# Reviewing substitutions in a minibinder against a YCII-related domain-containing protein

The site on this YCII-related domain-containing protein posed a problem of mixed chemistry. Acidic and basic side chains lay beside nonpolar ones along a mostly helical surface, so a binder had to accommodate both charges while covering the hydrophobic groups.

Target sequence: MLFAITLSYTRPIEQVKAHLDAHKDWLVQFIKAGRILVAGPLQQQGGGFILAQGEGVSDIERMLAEDPFVVYQLVTFDIRCCEPAIRSSSFPEQWAPEARAV

The 83-residue starting minibinder: SPRARRRLRRQIREVFREGRRLHREARRDPDSPGLPERVMAQIPDAYDVLSAAEKAGEPAETHRRLRAAAQEALRLHQRLAAR

The predicted pose of the binder on its target:
């Protein structure tokens, strides 16, 4: 399954910046593990977006519990689960193996 | 299998017992050596047992209790980290 995760900053940017390098290390770890496909800052509000995969929401909660932004209470997060049904033929198949390519 | 089910239920009980032990230790001495690391380790352990319980078809109440245990461990770790 795919998971759309939004992070929303709950502390001043100076406190967030103090943990940014550790947060990026956490992102890279899970990207290399094949758990995170893409991540980036939200354009119109303080926060981030993460596209991830797992077998259930508990897999995502486990991963987020290790994020320094979560550990130091710098964010709240929202997790939305998606069962992919349709994908672009250029979208990596391994991330939506049961979706119809169009 | 019956053996795998018994092993899982033992793991579930241990998650709850360890959570209680860590909380008691933190109340008595929040500066106890190695406590933040052991609390941090409880979080993935509890989520791993939750994942196994979901796959094995354990009752929904058990899932809720295991998730709560993981979240309680995270909150405890956050308090210790703020010290």
């Amino acid at each position: 399954m795919l998971f759309a995760i939004t992070l929303s900053y709950t502390r001043p940017i100076e406190q967030v910046k103090a943990h940014l390098d550790a947060h990026k290390d956490w992102l890279v770890q899970f990207i290399k593990a094949g758990r995170i496909l893409v991540a980036g800052p939200l354009q119109q509000q303080g926060g981030g977006f993460i596209l991830a995969q797992g077998e259930g929401v508990s897999d995502i909660e486990r991963m987020l519990a290790e994020d320094p932004f979560v550990v130091y209470q710098l964010v709240t997060f929202d997790i939305r689960c998606c069962e992919p049904a349709i994908r672009s033929s250029s979208f990596p198949e391994q991330w939506a193996p049961e979706a119809r390519a169009v | 299998s019956p053996r795998a089910r018994r092993r899982l239920r033992r793991q579930i009980r241990e998650v709850f017992r360890e959570g209680r032990r860590l909380h008691r230790e933190a109340r008595r001495d929040p500066d106890s050596p190695g406590l933040p690391e052991r609390v941090m380790a409880q979080i993935p352990d509890a989520y791993d047992v939750l994942s196994a319980a979901e796959k094995a078809g354990e009752p929904a109440e058990t899932h809720r209790r295991l998730r709560a245990a993981a979240q309680e461990a995270l909150r405890l770790h956050q308090r210790l980290a703020a010290r």

All structures and binding outcomes here were predictions drawn from modelled interfaces, not measurements. Each step made substitutions in the template, meaning the best design up to that point. Substitutions always refer to the binder, and target residues are identified as such.

## Step 1: Glu18Leu/Met40Arg

With Glu18Leu/Met40Arg, predicted binding rose sharply, and the variant became the template. The starting design had no reliable placement on the target. Neither Leu18 in helix 1 nor Arg40 in helix 2 touched the target consistently, so the contacts did not explain the gain, and neither substitution could be credited alone.

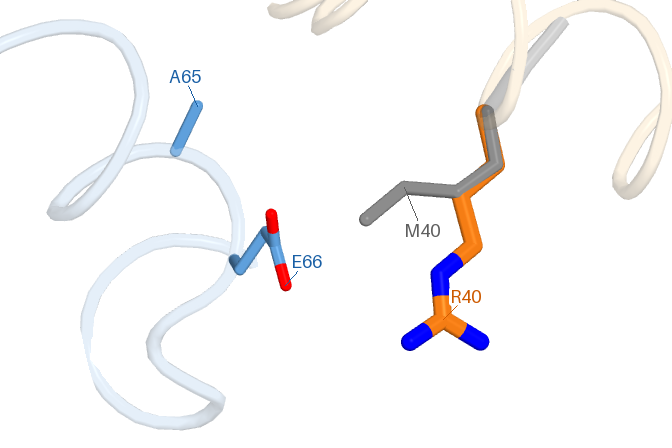
Met40Arg with target Ala65 and Glu66, showing the old side chain in gray, the new one in orange and target residues in blue. Only one of the repeated predictions is pictured each time, with dashes for its possible hydrogen bonds; the discussion ignores those that don't recur across predictions.

## Step 2: Gln78Asp

The Gln78Asp variant's predicted affinity was far lower than the template's. In helix 3, Gln78 had hydrogen-bonded to the backbone of target Val70 and rested against target Val71 and Gln73. The variant lacked a dependable binding mode, perhaps because aspartate is shorter, charged and unable to donate a hydrogen bond.

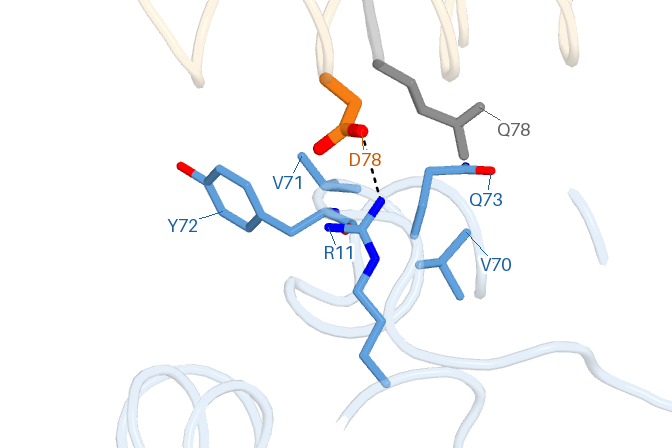
Gln78Asp with target Val70, Val71, Tyr72 and Gln73.

## Step 3: Gln71Arg

Gln71Arg weakened predicted binding. The binder's Gln71, in helix 3, had only grazed target Glu61, whereas arginine formed a salt bridge with it. That contact did not account for the loss, although an exposed ion pair may not repay the cost of displacing water and immobilizing a long side chain.

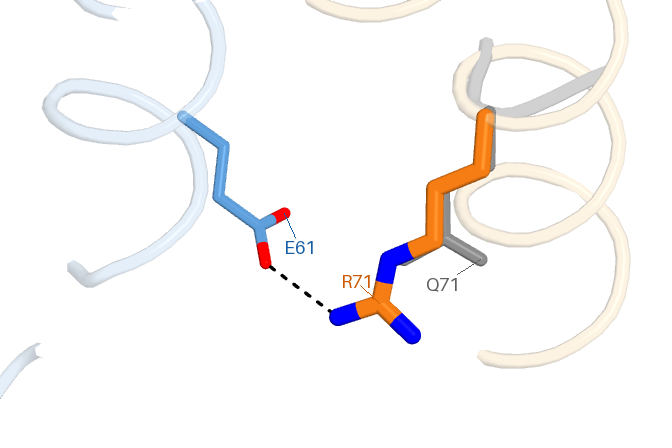
Gln71Arg with target Glu61.

## Step 4: Pro44Phe/Ser51Leu/Leu74Tyr

As modelled, Pro44Phe/Ser51Leu/Leu74Tyr bound much less strongly than the template. In helix 2, Pro44 had leaned on target Arg62, and Ser51 had brushed target Ser58 and Asp59. Leu74 in helix 3 had covered target Ala65 and Val70. All three replacements were bulkier, so crowding may explain why no convincing complex emerged.

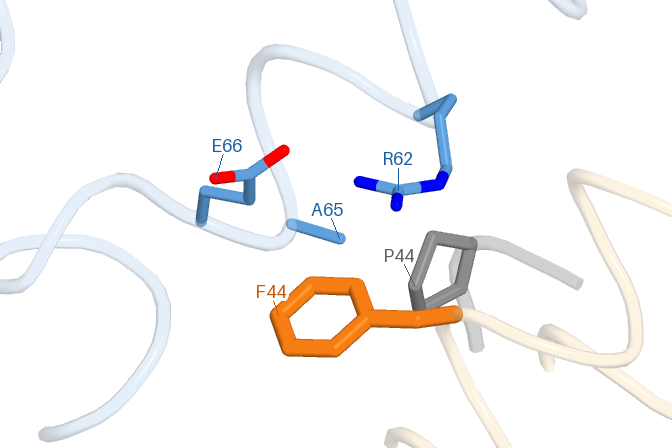
Pro44Phe with target Arg62, Ala65 and Glu66.

## Step 5: Asp48Glu/Ser51Tyr/Gln78Asn

Much weaker binding was computed for Asp48Glu/Ser51Tyr/Gln78Asn, and its position on the target was uncertain. The substitutions lengthened the helix 2 acid that had paired with target Arg62, put a ring at lightly contacting position 51, and shortened the amide that had reached the backbone of target Val70. Conserving functional groups may not have conserved their geometry, though the tyrosine could equally have been responsible.

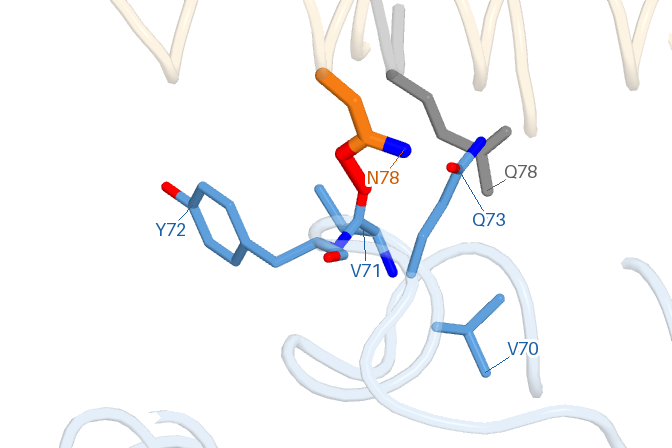
Gln78Asn with target Val70, Val71, Tyr72 and Gln73.

## Step 6: Gln78Thr

With Gln78Thr, predicted binding fell steeply, leaving no well-defined interface. Threonine is neutral and can donate a hydrogen bond, but it is short and branched. Taken with aspartate and asparagine, it suggested that position 78 needed glutamine's reach to meet the backbone of target Val70.

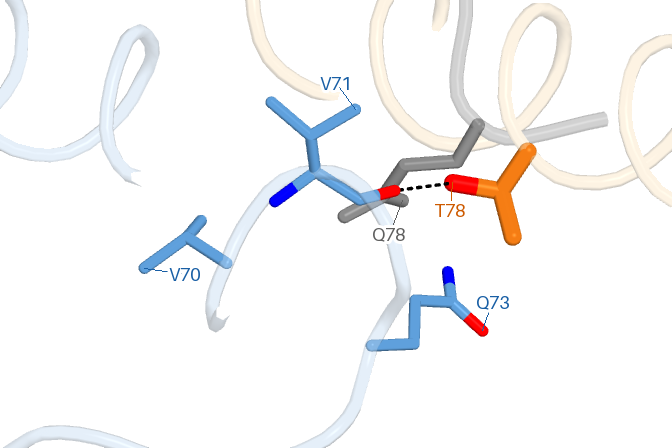
Gln78Thr with target Val70, Val71 and Gln73.

## Step 7: Pro44Arg

The Pro44Arg variant's predicted affinity was higher, and it became the template. Arg44 lay against target Arg62 as proline had, despite bringing two positive charges together. Removing proline may have steadied helix 2, and nearby target Glu66 may have offset the repulsion.

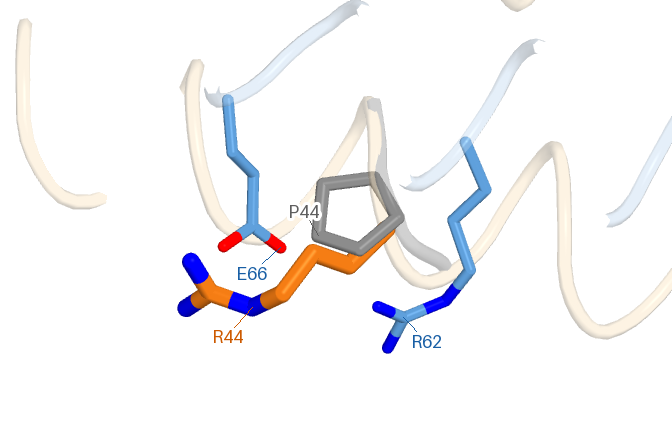
Pro44Arg with target Arg62 and Glu66.

## Step 8: Asp48Tyr/Glu54Asp/Leu74Val

Asp48Tyr/Glu54Asp/Leu74Val greatly weakened modelled binding. Tyrosine removed the charge that had paired with target Arg62. The other substitutions shortened Glu54 in helix 2, which had hydrogen-bonded to target Ser58, and Leu74, which had met target Ala65. The variant could not be placed reliably, and the three effects could not be separated.

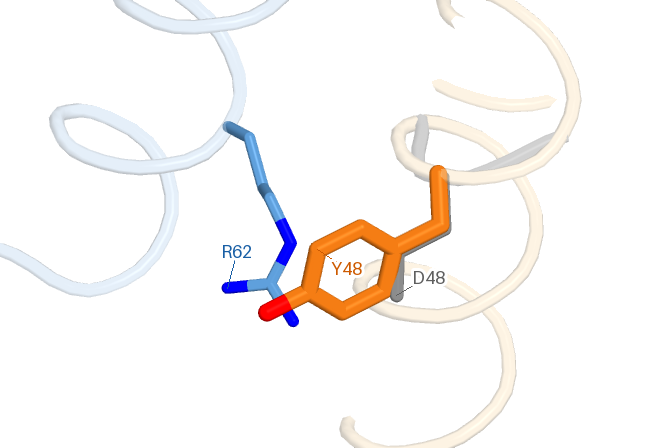
Asp48Tyr overlaid on the template's pose, with target Arg62.

## Step 9: Arg44Lys/Glu54Ser/Arg67Phe

Arg44Lys/Glu54Ser/Arg67Phe was predicted to bind far less strongly than the template, with no settled orientation. Arg67 in helix 3 had lain along target Glu61 and formed a salt bridge that phenylalanine could not supply. That was one plausible cause, but the side chains facing target Arg62 and Ser58 had also been shortened.

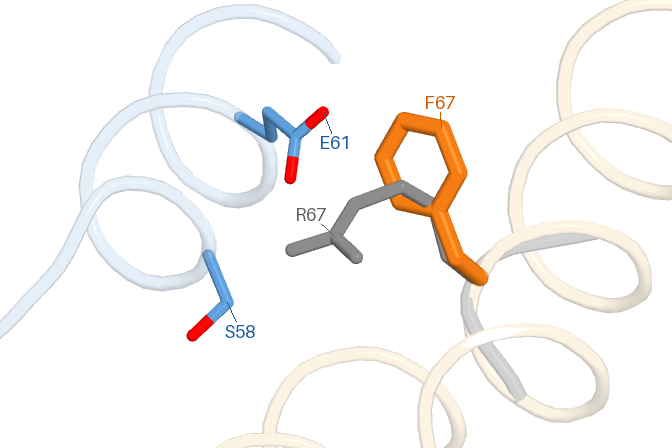
Arg67Phe overlaid on the template's pose, with target Ser58 and Glu61.

## Step 10: Tyr47Glu

The computation for Tyr47Glu gave much weaker binding and no credible complex. Tyr47 in helix 2 had packed against target Glu61 and Arg62. Glutamate probably hurt by giving up the ring's broad surface, and perhaps by placing negative charge near target Glu61.

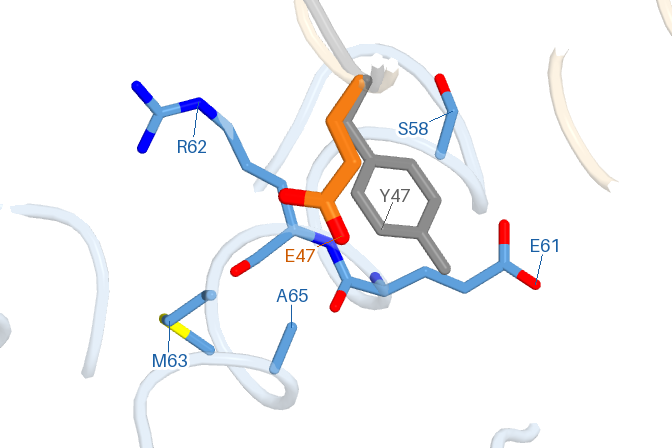
Tyr47Glu overlaid on the template's pose, with target Ser58, Glu61 and Arg62.

## Step 11: Leu74Val/Ala81Met

With Leu74Val/Ala81Met, predicted binding stayed about level, and the template was retained. Valine scarcely reached target Ala65, where leucine had packed. Further along helix 3, Met81 kept alanine's contact with target Tyr72 and added target Val71. A loss and a gain may have cancelled, or both may have mattered little.

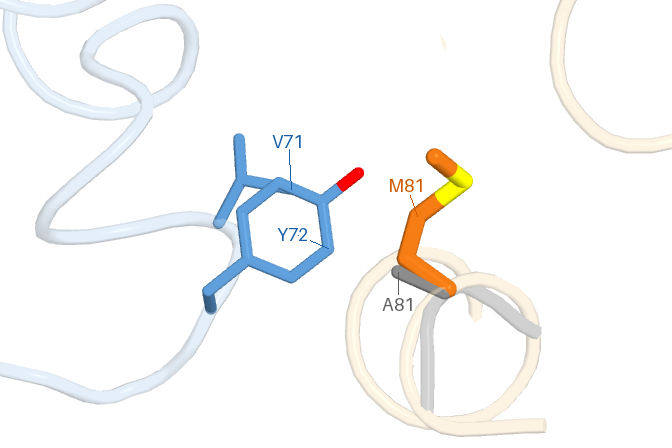
Ala81Met with target Val71 and Tyr72.

## Step 12: Tyr47Lys/Leu50Met

The expected affinity of Tyr47Lys/Leu50Met was far below the template's, and its binding mode was unresolved. Flexible chains replaced the ring against target Glu61 and Arg62 and the helix 2 leucine against target Ser58. Losses with either charge at position 47 pointed toward lost packing, although Met50 may have contributed here.

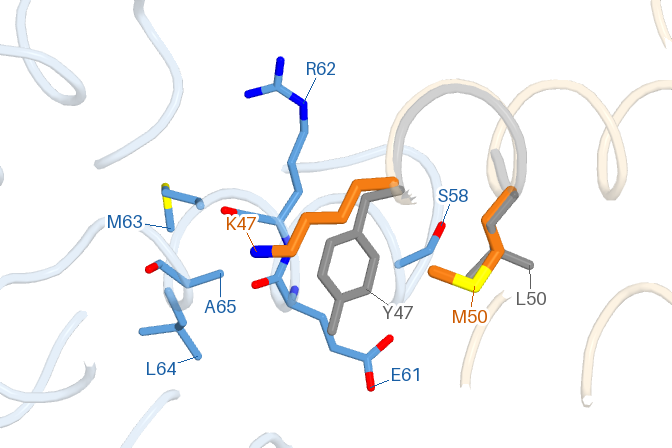
Tyr47Lys/Leu50Met overlaid on the template's pose, with target Ser58, Glu61 and Arg62.

## Step 13: Tyr47His/Glu54Asp/Gln78Arg

Tyr47His/Glu54Asp/Gln78Arg severely weakened predicted binding, and no trustworthy placement remained. The ring facing target Glu61 and Arg62 shrank, the acid serving target Ser58 shortened, and a large cation replaced the amide at target Val70. Positions 47 and 78 had each been sensitive alone, so either might have sufficed.

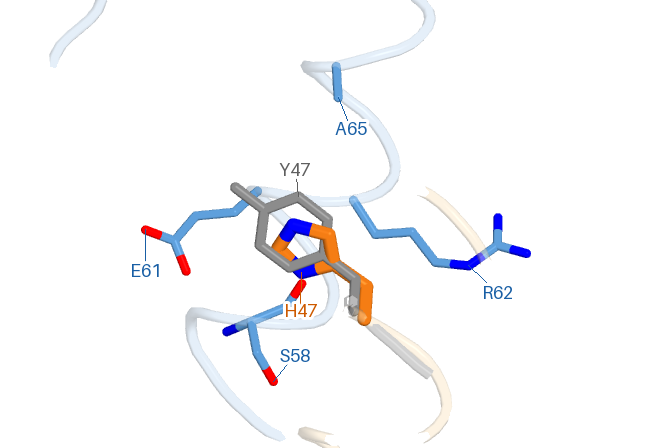
Tyr47His overlaid on the template's pose, with target Ser58, Glu61 and Arg62.

## Step 14: Pro2Arg

In the model, Pro2Arg bound about as strongly as the template, and it was not kept. Neither residue at this helix 1 position made lasting contact with the target, which probably explained the indifference.

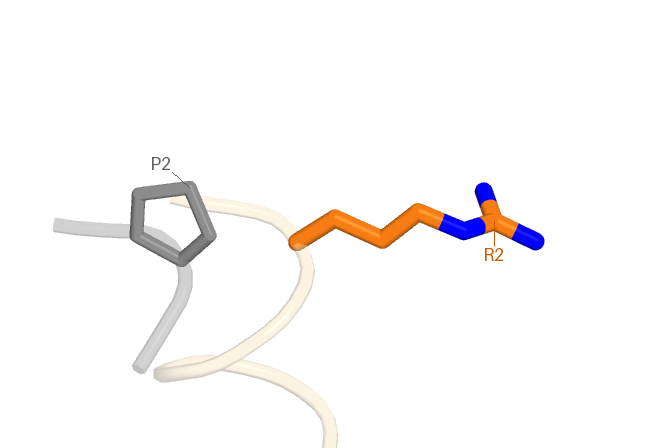
Pro2Arg, with no target residue near enough to draw.

## Step 15: Leu74Phe

Far weaker binding was computed for Leu74Phe. The ring kept leucine's contact with target Ala65 and also reached target Val70, while the binder's Tyr47 picked up target Ser58. These added contacts did not explain the loss. A rigid ring may have fitted poorly in a space that accepted aliphatic side chains.

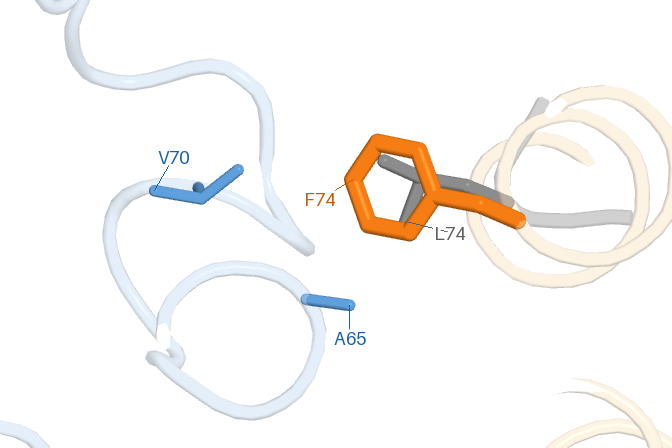
Leu74Phe with target Ala65 and Val70.

## Step 16: Leu50Lys/Gln78His/Ala81Glu

With Leu50Lys/Gln78His/Ala81Glu, predicted binding dropped heavily and the interface became indeterminate. Charges replaced nonpolar side chains against target Ser58 and Tyr72, and histidine replaced the amide bonded to target Val70. Burying charge or losing that backbone bond could each have been costly.

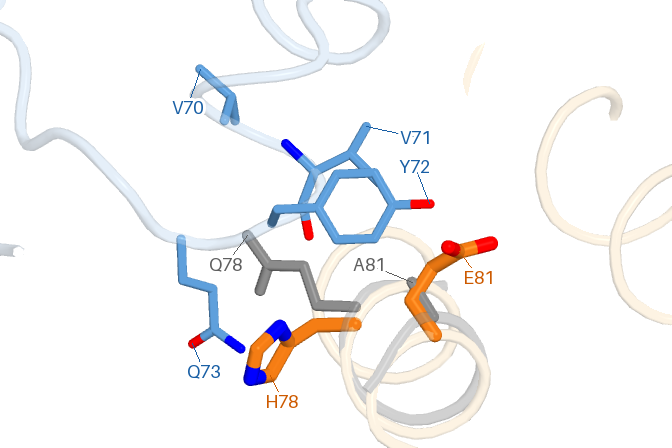
Gln78His/Ala81Glu overlaid on the template's pose, with target Val70, Val71, Tyr72 and Gln73.

## Step 17: Arg40Met/Ser51Gly/His63Pro

The predicted affinity of Arg40Met/Ser51Gly/His63Pro exceeded the template's, and all three substitutions were carried forward. Unlike Arg40, the restored methionine settled against target Ala65 and Glu66. Gly51 kept a glancing contact with target Ser58 but not Asp59, and position 63 in helix 3 still made no steady contact. Target Ser58 gained packing from the binder's Tyr47 and lost its hydrogen bond to the binder's Glu54.

The new packing plausibly helped, but no substitution was isolated. Arg40, inherited from step 1, was evidently dispensable in this background.

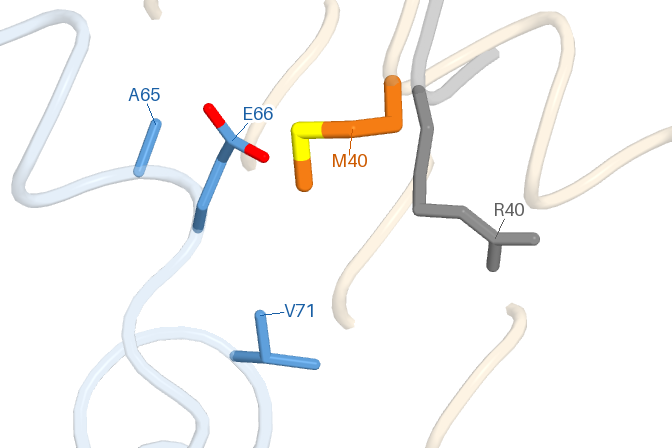
Arg40Met with target Ala65, Glu66 and Val71.

## Step 18: Asp48Thr/Leu50Tyr

Asp48Thr/Leu50Tyr left modelled binding essentially unchanged and was not adopted. Thr48 exchanged the salt bridge to target Arg62 for a hydrogen bond, and Tyr50 took over leucine's contact with target Ser58. Tyr47 traded packing at target Ser58 for a hydrogen bond to target Glu61, Met40 lost target Ala65, and the charge of Arg44 no longer sat close to target Arg62. These shifts may have balanced out.

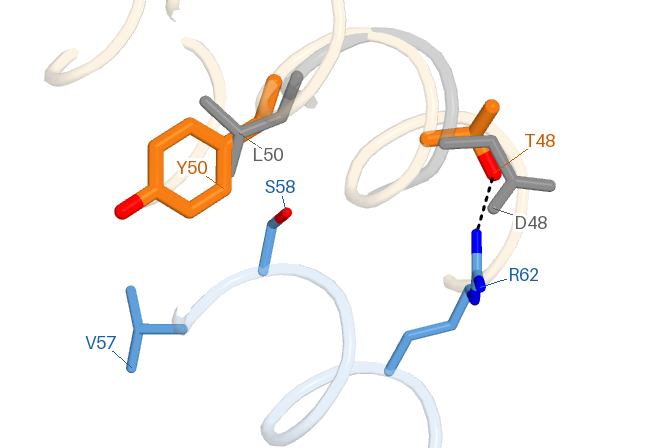
Asp48Thr/Leu50Tyr with target Val57, Ser58 and Arg62.

## Step 19: Gln78Phe/Ala81Tyr

Gln78Phe/Ala81Tyr was expected to bind much less strongly than the template, and no reliable arrangement was found. Phenylalanine's side chain could not hydrogen-bond to the backbone of target Val70, and two new rings may have crowded target Val71 and Tyr72.

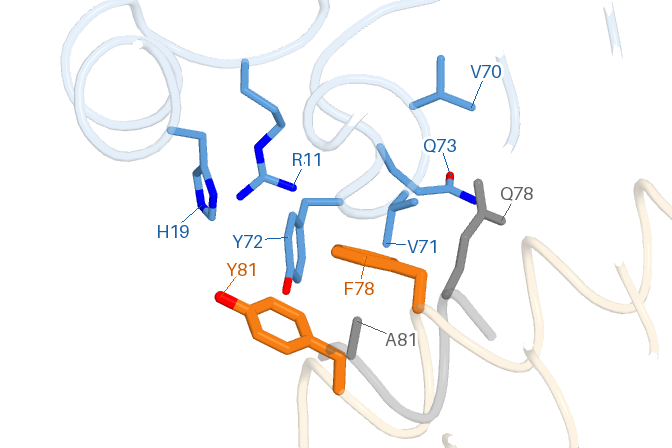
Gln78Phe/Ala81Tyr with target Val70, Val71, Tyr72 and Gln73.

## The resulting design: Glu18Leu/Pro44Arg/Ser51Gly/His63Pro

The best design overall came from step 17: SPRARRRLRRQIREVFRLGRRLHREARRDPDSPGLPERVMAQIRDAYDVLGAAEKAGEPAETPRRLRAAAQEALRLHQRLAAR

It had a confidently modelled interface and far stronger predicted binding than the starting design.

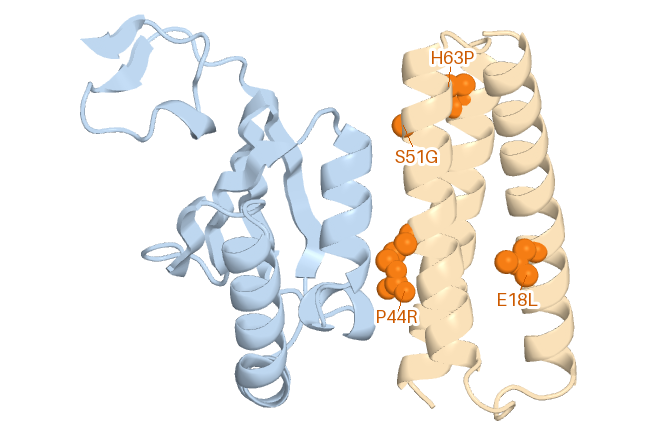
The whole final complex, with the target pale blue, the binder pale orange and side chains that differ from the start as orange spheres.

## What the predictions favored

Helices 2 and 3 carried the interface. The predictions most clearly favored Tyr47, a broad ring across target Glu61 and Arg62, and Gln78, a neutral amide long enough to reach the backbone of target Val70. Every variant that replaced either fared far worse. Position 74 suited a moderate aliphatic side chain against target Ala65 and Val70. Further packing came from Met40 on target Ala65 and Glu66, Leu50 on target Ser58, His77 on target Val71 and Ala81 on target Tyr72.

Salt bridges joined Arg44 to target Glu66, Asp48 to target Arg62, Lys55 to target Glu55 and Arg67 to target Glu61. Of these binder residues, only Arg44 had its benefit isolated, and position 48 also accepted a hydrogen-bonding threonine alongside Tyr50.

The predictions argued against shortening Gln78, charging position 47, or placing a ring at 74 or arginine at 71. Those last two changes showed that a variant could gain contacts and still lose predicted affinity.